A glutamate on a short helix lies at the heart of the site examined here, on a DUF2442 domain-containing protein from Alphaproteobacteria. It meets both a histidine and an arginine of the binder, an antibody Fv.

Target sequence: MSISAESVRFDQDQMWVSLSDGRVLGVPLAWFPRLMGASQAEREAVEISAFGLHWEGLDEDVSVAGLLSGRGDAGGIGGEAA

Starting binder: VH: EVQLQQPGPVLVKPGPSVKISCKASGFTSTRGFTHWVKQSHGKSLEWIGLVASGKGKTYYNQQFKGKATLTVDTSSSTAYMDLNSLTSEDSAVYYCTRRLLGYDGKPVWGTGTTVTVSS VL: QIVLTQSPALMAASPGEKVTITCSVSSSVGISYLHWYQQKSETSPKPWIYGTSNLVSGVPVRFSGSGSGTSYSLTISSMEAEDAATYYCQQSSYTPITFGGGTKLEIK

Structure prediction before any mutation:
């Protein structure tokens, strides 16, 4: 019964994650410095799985469970260094 | 001394394909995206697409879909671009470029490969 | 697709002159996503200015960048002979990544 990501789109400041339960989450890119620093083209090279959003080229993983708890990056702005 | 090494000039006839390598050295991580850029003589730069390390996830400029195929061999730190069905319009300098992981957006550019397609 | 229009396409400047090169963008790209490259004859483009105004390490302080929205510029406060090159702007806010047509800067 897990809620999963179905798709994602990006603007300059946020990513918008469509969920299996019909919600769309707006998530600040600033929570994820590697995504914030990436080009739009790099952000769009995402793999979506049952566990979340994955970018091997950025060494970045974003869990749906984490987003739903209201925590993107527990360290805040720049909390996860490369 | 982070470097992206590409082969020297290539002279080919129309029709067949050519495969251009981009070998990374001096990088602290094997993770990253390799982008490819075309520069035709007397013209600006055109983005071809990217390939991610590891499984080789790609994203192409629609203009180059079907023309270019991007692949990666992470174990040898080498990315590849294959150009098929060569015509004179494919004559250009081709660059690979890659950002340092966790760096403030400074890309490293390859040495460039001049492809000349002539009958 | 985002079109970047550089002006002028070609210019010359004497040593010591102030130089301004402009980049007009067909839709707003945001200051973090506009970059400049310097390219000299027969060499790869070199990153020069990133995020509109941040000089790449090693770029002389006589260079600066500014702009917002659809209008950006690169300025050389006092032209030197080594600054003769072609300059390109580039946006990374939209896919595909696109470049300006270039401004060839010559020394008088």
């Amino acid at each position: 019964m897990s809620i999963s990501a179905e798709s994602v789109r990006f603007d300059q400041d946020q990513m918008w994650v469509s969920l299996s339960d019909g919600r769309v989450l707006g998530v600040p890119l600033a929570w994820f410095p590697r995504l914030m620093g990436a080009s739009q083209a790099e952000r769009e090279a995402v793999e979506i799985s049952a566990f979340g959003l994955h970018w091997e080229g950025l060494d970045e993983d974003v869990s749906v469970a984490g987003l739903l708890s209201g925590r993107g990056d527990a360290g805040g702005i720049g909390g996860e260094a490369a | 001394e982070v470097q992206l090494q590409q082969p020297g000039p290539v002279l080919v006839k129309p029709g067949p394909s050519v495969k251009i390598s981009c070998k990374a050295s001096g990088f602290t991580s094997t993770r990253g995206f390799t982008h490819w850029v075309k520069q035709s003589h007397g013209k600006s730069l055109e983005w071809i697409g990217l390939v991610a390390s590891g499984k080789g996830k790609t994203y192409y400029n629609q203009q180059f879909k079907g023309k270019a195929t991007l692949t990666v061999d992470t174990s040898s730190s080498t990315a590849y671009m294959d150009l098929n069905s060569l015509t004179s319009e494919d004559s250009a300098v081709y660059y690979c470029t890659r950002r340092l992981l966790g760096y403030d957006g400074k890309p490293v550019w390859g040495t460039g490969t001049t492809v000349t397609v002539s009958s | 697709q985002i079109v970047l229009t550089q002006s002028p396409a070609l210019m010359a400047a004497s040593p010591g002159e102030k130089v301004t090169i402009t980049c007009s963008v067909s839709s707003s790209v945001g200051i973090s996503y506009l970059h400049w490259y310097q390219q000299k004859s027969e060499t790869s483009p070199k990153p020069w200015i990133y995020g509109t105004s941040n000089l790449v390490s090693g770029v002389p302080v006589r260079f600066s960048g500014s702009g917002s929205g659809t209008s950006y510029s690169l300025t050389i406060s006092s032209m030197e002979a080594e600054d003769a090159a072609t300059y390109y702007c580039q946006q990374s806010s939209y896919t595909p990544i696109t470049f300006g047509g270039g401004t060839k800067l010559e020394i008088k």

Every structure and binding outcome below is computed, and none is measured. Binder residues carry the prefix H: or L: for the heavy or light chain, target residues carry none, and numbering runs sequentially along each chain. Each mutant is built on and compared with the baseline, the best design so far.

The central glutamate, E42, forms a hydrogen bond with H:H35 and a salt bridge with H:R99. The heavy chain also covers neighbouring A41 and A45 and the stretch from E56 to D59, while the light chain meets Q12 and much of the segment from S39 to E44.

The model says H:G32L/H:F33D greatly weakens the interface with the target. In the starting CDR-H1, H:G32 hydrogen-bonds to G57 through the main chain, and the H:F33 ring rests against E42, A45, G57 and L58. The mutant cannot be placed reliably, so its contacts are unknown. Aspartate plausibly suits this largely nonpolar patch poorly and repels E42, while leucine may crowd the backbone contact.

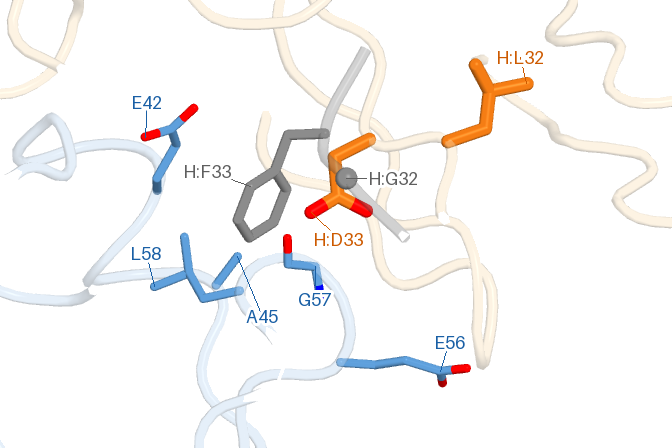
H:G32L/H:F33D laid onto the baseline pose near E42, A45, G57 and L58, with old side chains in gray, new ones in orange and target residues in blue. Only one of the repeated predictions is pictured each time, with dashes for its possible hydrogen bonds; the text counts only contacts that most of the models share.

With H:S53T/H:R99I, the binder is expected to bind less tightly. Position H:53 in CDR-H2 only grazes the target as either residue. In CDR-H3, however, isoleucine replaces neither the arginine's salt bridge to E42 nor its hydrogen bond to the G37 backbone. Depriving the glutamate of its charged partner is the likelier cause.

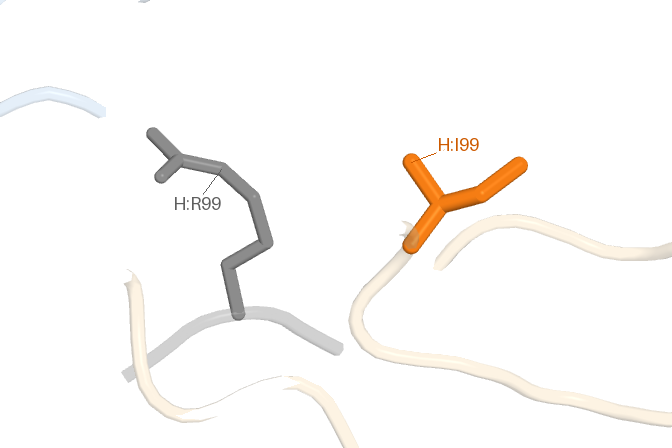
H:R99I, with the old binder laid onto the new pose and no target residue near enough to draw.

Judged against the baseline, H:R31K/H:Y103Q confers improved predicted binding, and both swaps are carried forward. The CDR-H1 lysine keeps the arginine's packing and salt bridge with D59 but gives up a hydrogen bond to the E56 backbone. Position H:103 in CDR-H3 has no persistent contact before or after, so these contacts do not explain the gain.

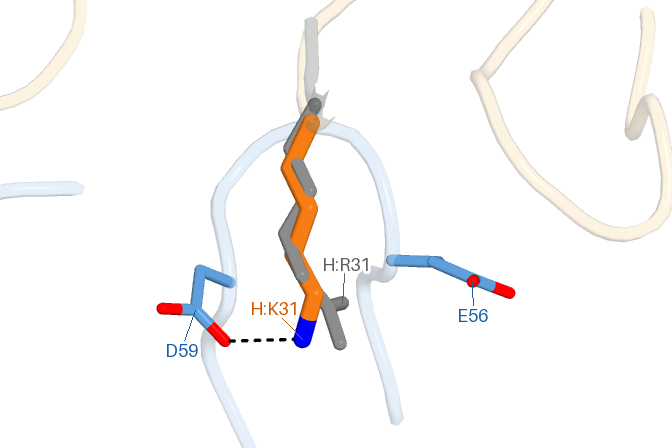
H:R31K beside target residues E56 and D59.

In the model, H:K31Q/L:Y33Q/L:S92T weakens the interface. H:Q31 still reaches D59, but a neutral hydrogen bond replaces the salt bridge. In CDR-L1, L:Y33 lies against Q12 and R43 and hydrogen-bonds to both, whereas glutamine bonds only to the A38 backbone. L:T92 in CDR-L3 preserves the serine's contacts with S39 and Q40. The lost charge and the lost ring are both reasonable suspects.

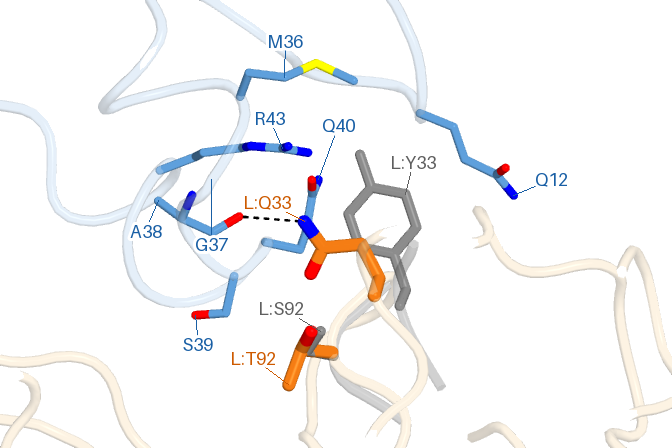
L:Y33Q/L:S92T with target residues including Q12, A38, S39, Q40 and R43.

A binder carrying H:G102Y/H:D104N is expected to bind far less tightly. Neither CDR-H3 position holds a consistent contact in either design, yet the binder shifts on the target and H:Y59 comes away from A41. Direct contacts offer no explanation, although a change in the loop's shape or charge might act indirectly.

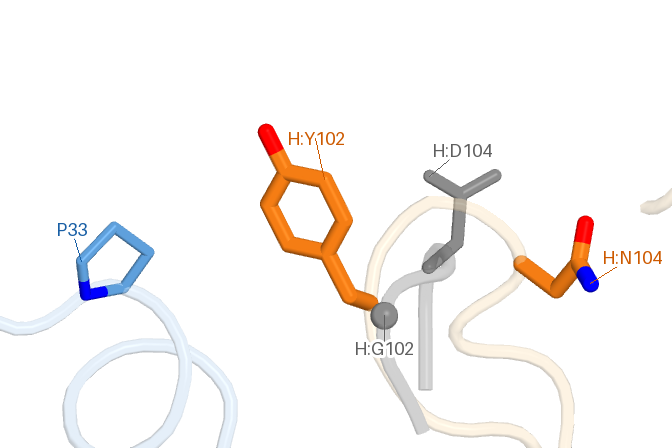
H:G102Y/H:D104N near target residue P33.

Relative to the baseline, H:F33M/H:S53G/L:S92N confers diminished predicted binding. Methionine touches the same residues as phenylalanine, H:G53 remains marginal, and L:N92 keeps the contacts with S39 and Q40. Nearby, H:K31 loses its packing against D59. A flexible methionine may fill the patch less well than a flat ring, and glycine may loosen CDR-H2, but the contacts single out no swap.

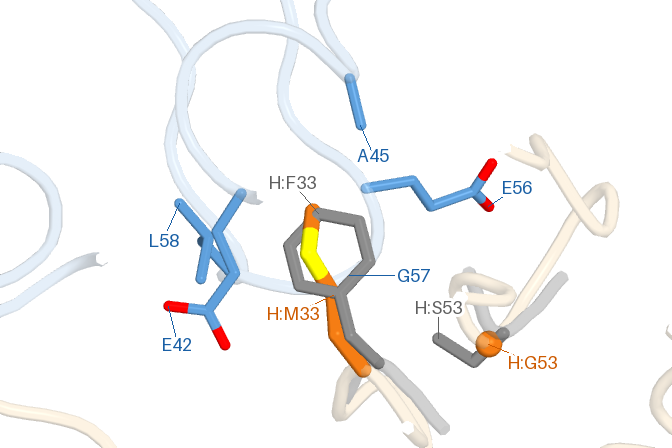
H:F33M/H:S53G against target residues E42, A45, E56, G57 and L58.

According to the model, H:G54S/H:G102F weakens the interface. Both swaps nevertheless add contacts: the CDR-H2 serine packs and hydrogen-bonds with E56, which glycine scarcely reaches, and the phenylalanine settles against R34. H:K55 also meets E56. The loss is unexplained by these contacts, and it shows that touching more of the target need not improve a design.

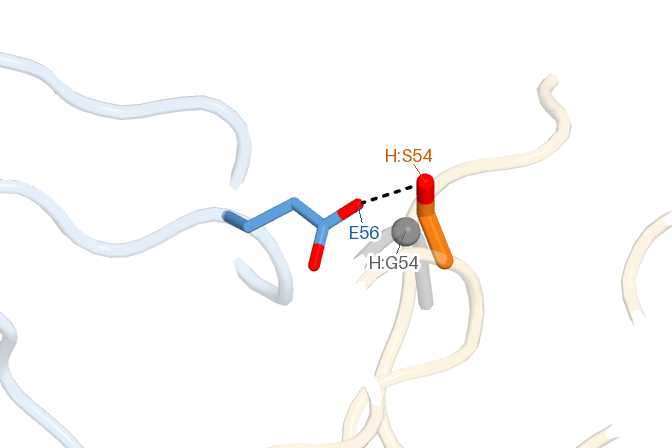
H:G54S next to target residue E56.

With H:G32L/H:F33V, binding is expected to be much looser, and no dependable pose emerges. Valine is nonpolar, so the charge repulsion proposed for aspartate cannot account for both results. It may be too short to span the surface from E42 to L58 as phenylalanine does. Because both mutants contain H:G32L, disruption of the backbone contact with G57 is an equally viable reading.

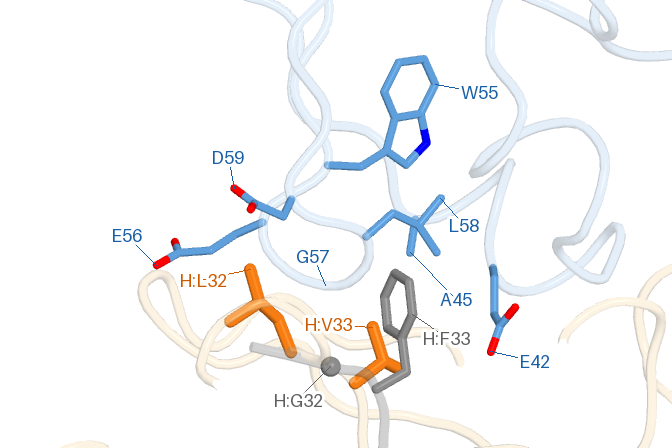
H:G32L/H:F33V superposed on the baseline pose, with target residues E42, A45 and W55 through D59.

Compared with the baseline, H:K31N/H:F33H/H:K57M confers sharply diminished predicted binding. The swaps remove the charge paired with D59, put a smaller, more polar ring at H:33, and replace a CDR-H2 lysine lying against A45 and E47. The new arrangement is too uncertain to read, but shedding two positive charges probably suits this acidic surface badly.

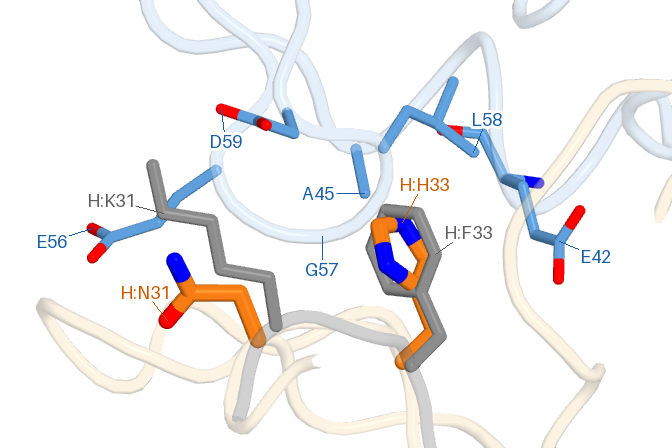
H:K31N/H:F33H laid onto the baseline pose near target residues E42, A45, L58 and D59.

The model finds that H:S53Y/H:G54S weakens the interface. H:S54 again packs and hydrogen-bonds with E56, while tyrosine at H:53 loses even the serine's glancing contact with E56 and G57. Both mutants containing H:G54S thus fall behind despite the added bond. Glycine may permit a CDR-H2 turn that serine strains, although neither mutant tests that swap alone.

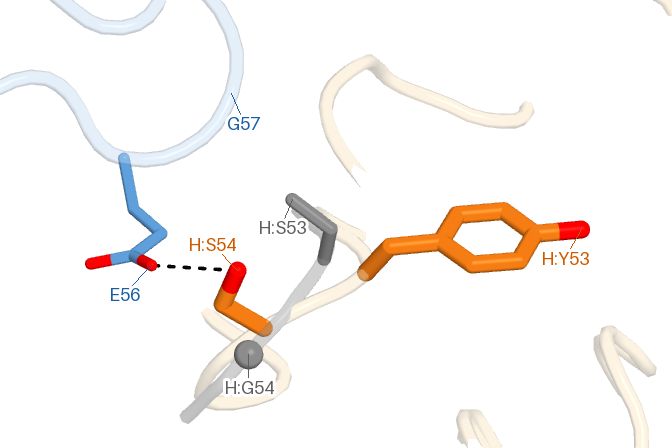
H:S53Y/H:G54S beside target residues E56 and G57.

With H:G32N/H:S53R, the binder is expected to hold the target less tightly. Asparagine retains the main-chain bond to G57, and arginine merely brushes E56 without forming a salt bridge. Elsewhere, H:K31 gains packing against E56 but loses its salt bridge to D59, and H:Y59 leaves A41. The cost may therefore come from disturbing other residues.

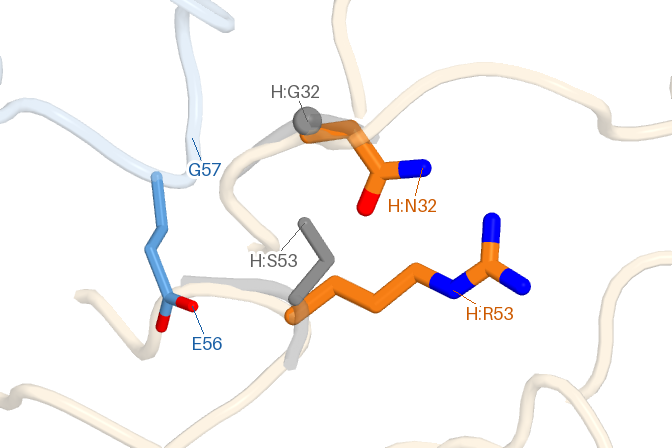
H:G32N/H:S53R with target residues E56 and G57.

Set against the baseline, H:Y59R/L:Y94D confers greatly diminished predicted binding. H:Y59 in CDR-H2 lies across A41 and E44 and hydrogen-bonds to the latter, while L:Y94 in CDR-L3 only skims Q12 and Q40. The model settles on no trustworthy pose for the mutant. Arginine could in principle pair with E44, but it may substitute poorly for the ring, or the aspartate may unsettle its own loop.

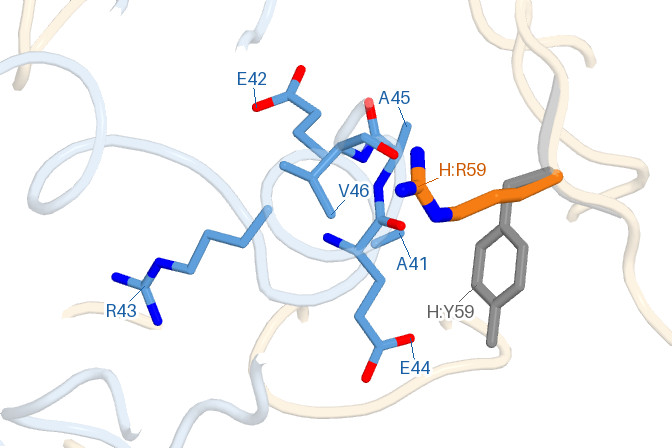
H:Y59R superposed on the baseline pose, alongside target residues A41 through V46.

The model says H:G32D/H:G54P/L:T95Q severely weakens the interface. In the baseline, the two glycines sit beside G57 and E56, and L:T95 in CDR-L3 rests on A41 while hydrogen-bonding to its backbone and to E44. The mutant's contacts cannot be assigned with confidence. An added acid near an acidic stretch, a proline restricting CDR-H2 and a longer side chain against the helix could each contribute.

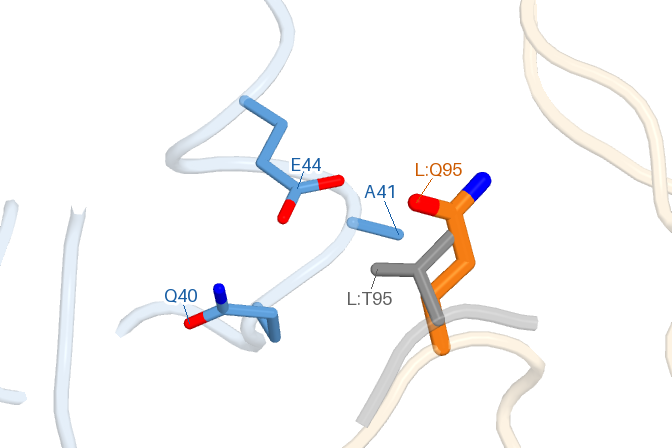
L:T95Q near target residues Q40, A41 and E44.

With H:A52T/H:P107Q/L:I97D, the binder is expected to bind more tightly, and this mutant becomes the baseline. Where alanine only grazes G57, threonine hydrogen-bonds to E56, and its CDR-H2 neighbours H:G54 and H:K55 engage that glutamate too. Position H:107 in CDR-H3 has no lasting contact either way. In CDR-L3, L:D97 trades the isoleucine's packing on A41 for a faint contact with S39, and L:T95 also loses its packing on A41. The E56 contacts are a tempting explanation, but the other swaps may help by altering how the loops sit.

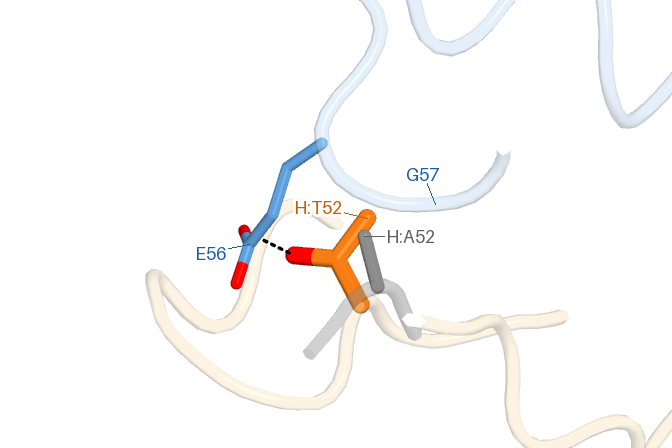
H:A52T beside target residues E56 and G57.

Judged against this baseline, H:G56I/H:Y59F/L:Y33F confers diminished predicted binding. Both phenylalanines preserve the packing of the tyrosines, but L:F33 lacks the hydroxyl needed to bond with R43 and the Q12 backbone. H:I56 loses the glycine's slight contact with E56, and H:T52, H:G54 and H:K55 also release that residue, although H:K57 gains a bond to the V46 backbone. Either the missing hydroxyl or the rearranged CDR-H2 could be responsible.

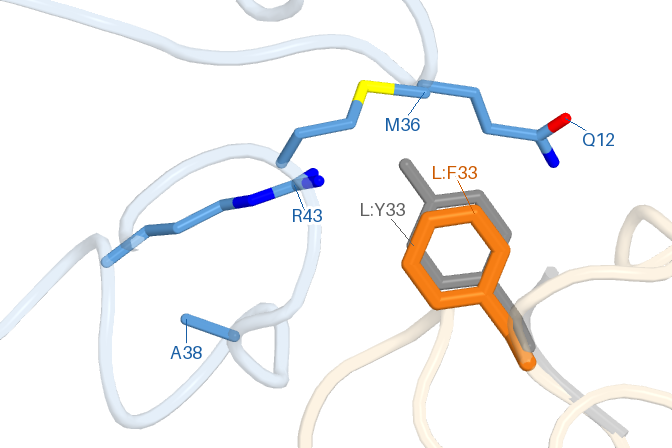
L:Y33F with target residues Q12, M36, A38 and R43.

In the model, L:S92R/L:S93K greatly weakens the interface. L:R92 keeps the packing on S39 and the main-chain bond to Q40. Lysine at L:93, however, replaces the serine's hydrogen bond to Q12 with simple packing and brings a positive charge close to R43. The binder shifts, and L:V29 and L:Y33 both lose hold of Q12. Repulsion from R43 is a likely cause, even though much of the site is acidic.

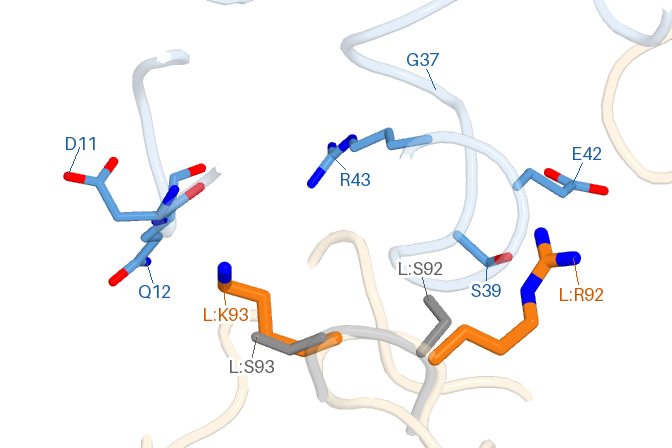
L:S92R/L:S93K among target residues including Q12, S39, E42 and R43.

With H:G102Y/L:S92D, the binder is expected to bind about as tightly as before, and the baseline stands. The tyrosine now lies against R34 and hydrogen-bonds to R34 and D59, with no net benefit. Its tolerance here suggests that the earlier loss with H:G102Y depends on H:D104N or on the surrounding sequence. Aspartate keeps the S39 and Q40 contacts, like every residue tried at L:92, which fits an interaction made largely through the backbone.

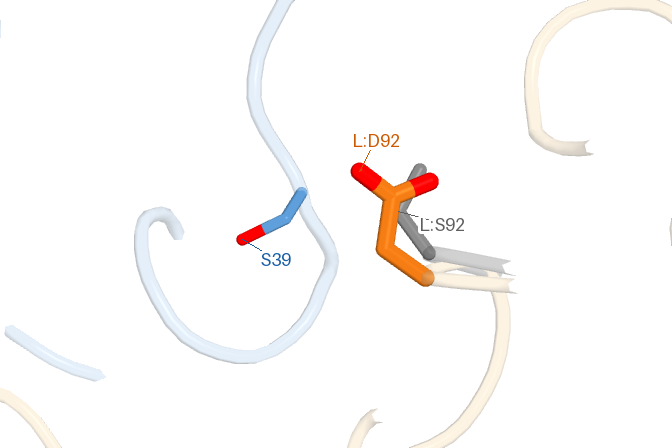
L:S92D next to target residue S39.

The model says H:T52A/L:T95S strengthens the interface, and both swaps are adopted. Restoring alanine removes the hydrogen bonds from H:52 and H:G54 to E56, leaving a light touch on G57, while H:F33 gains a main-chain bond to G57. The smaller L:S95 packs against A41 in place of the threonine's bond to its backbone, perhaps allowing a closer fit. The swaps cannot be separated, but the E56 bonds appear dispensable in this setting.

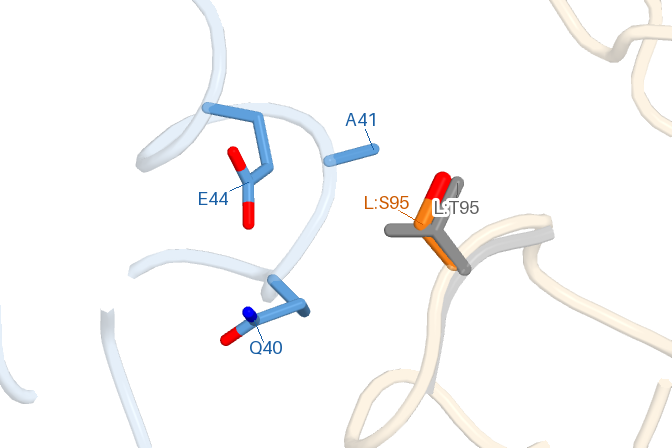
L:T95S near target residues Q40, A41 and E44.

This mutant is the best design overall and is predicted to bind far better than the start, from which it differs by H:R31K/H:Y103Q/H:P107Q/L:T95S/L:I97D.

Final binder: VH: EVQLQQPGPVLVKPGPSVKISCKASGFTSTKGFTHWVKQSHGKSLEWIGLVASGKGKTYYNQQFKGKATLTVDTSSSTAYMDLNSLTSEDSAVYYCTRRLLGQDGKQVWGTGTTVTVSS VL: QIVLTQSPALMAASPGEKVTITCSVSSSVGISYLHWYQQKSETSPKPWIYGTSNLVSGVPVRFSGSGSGTSYSLTISSMEAEDAATYYCQQSSYSPDTFGGGTKLEIK

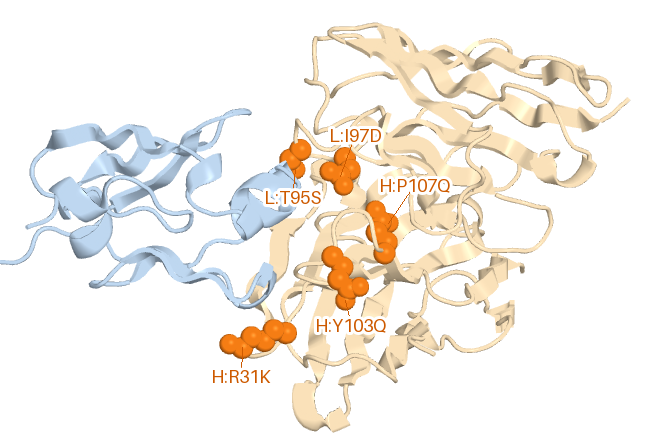
The whole final complex, with the target in pale blue, the binder in pale orange and side chains that differ from the start as orange spheres.

The predictions favor a binder that matches this target's charges locally, with H:R99 opposite E42 and a basic residue at H:31 opposite D59. They also favor aromatic side chains at three places: phenylalanine at H:33 over A45, G57 and L58, tyrosine at H:59 along A41 and E44, and tyrosine at L:33 with its hydroxyl available to Q12 and R43. H:H35, H:W47, H:L50, H:L101 and L:V29 also hold contacts in the final interface, but they are never varied, and H:K57 is changed only once.

Small residues are preferred around these anchors, namely glycine at H:32 and H:54 and serine at L:93 and L:95, whereas L:92 keeps its contacts with many side chains. Because swaps always come in groups, each preference is an inference, and the roles of H:Q103, H:Q107 and L:D97 remain unexplained. On this evidence, a design should avoid placing positive charge near R43, removing the partners of E42 or D59, and giving up the anchoring rings or trading loop glycines for extra contacts at the rim.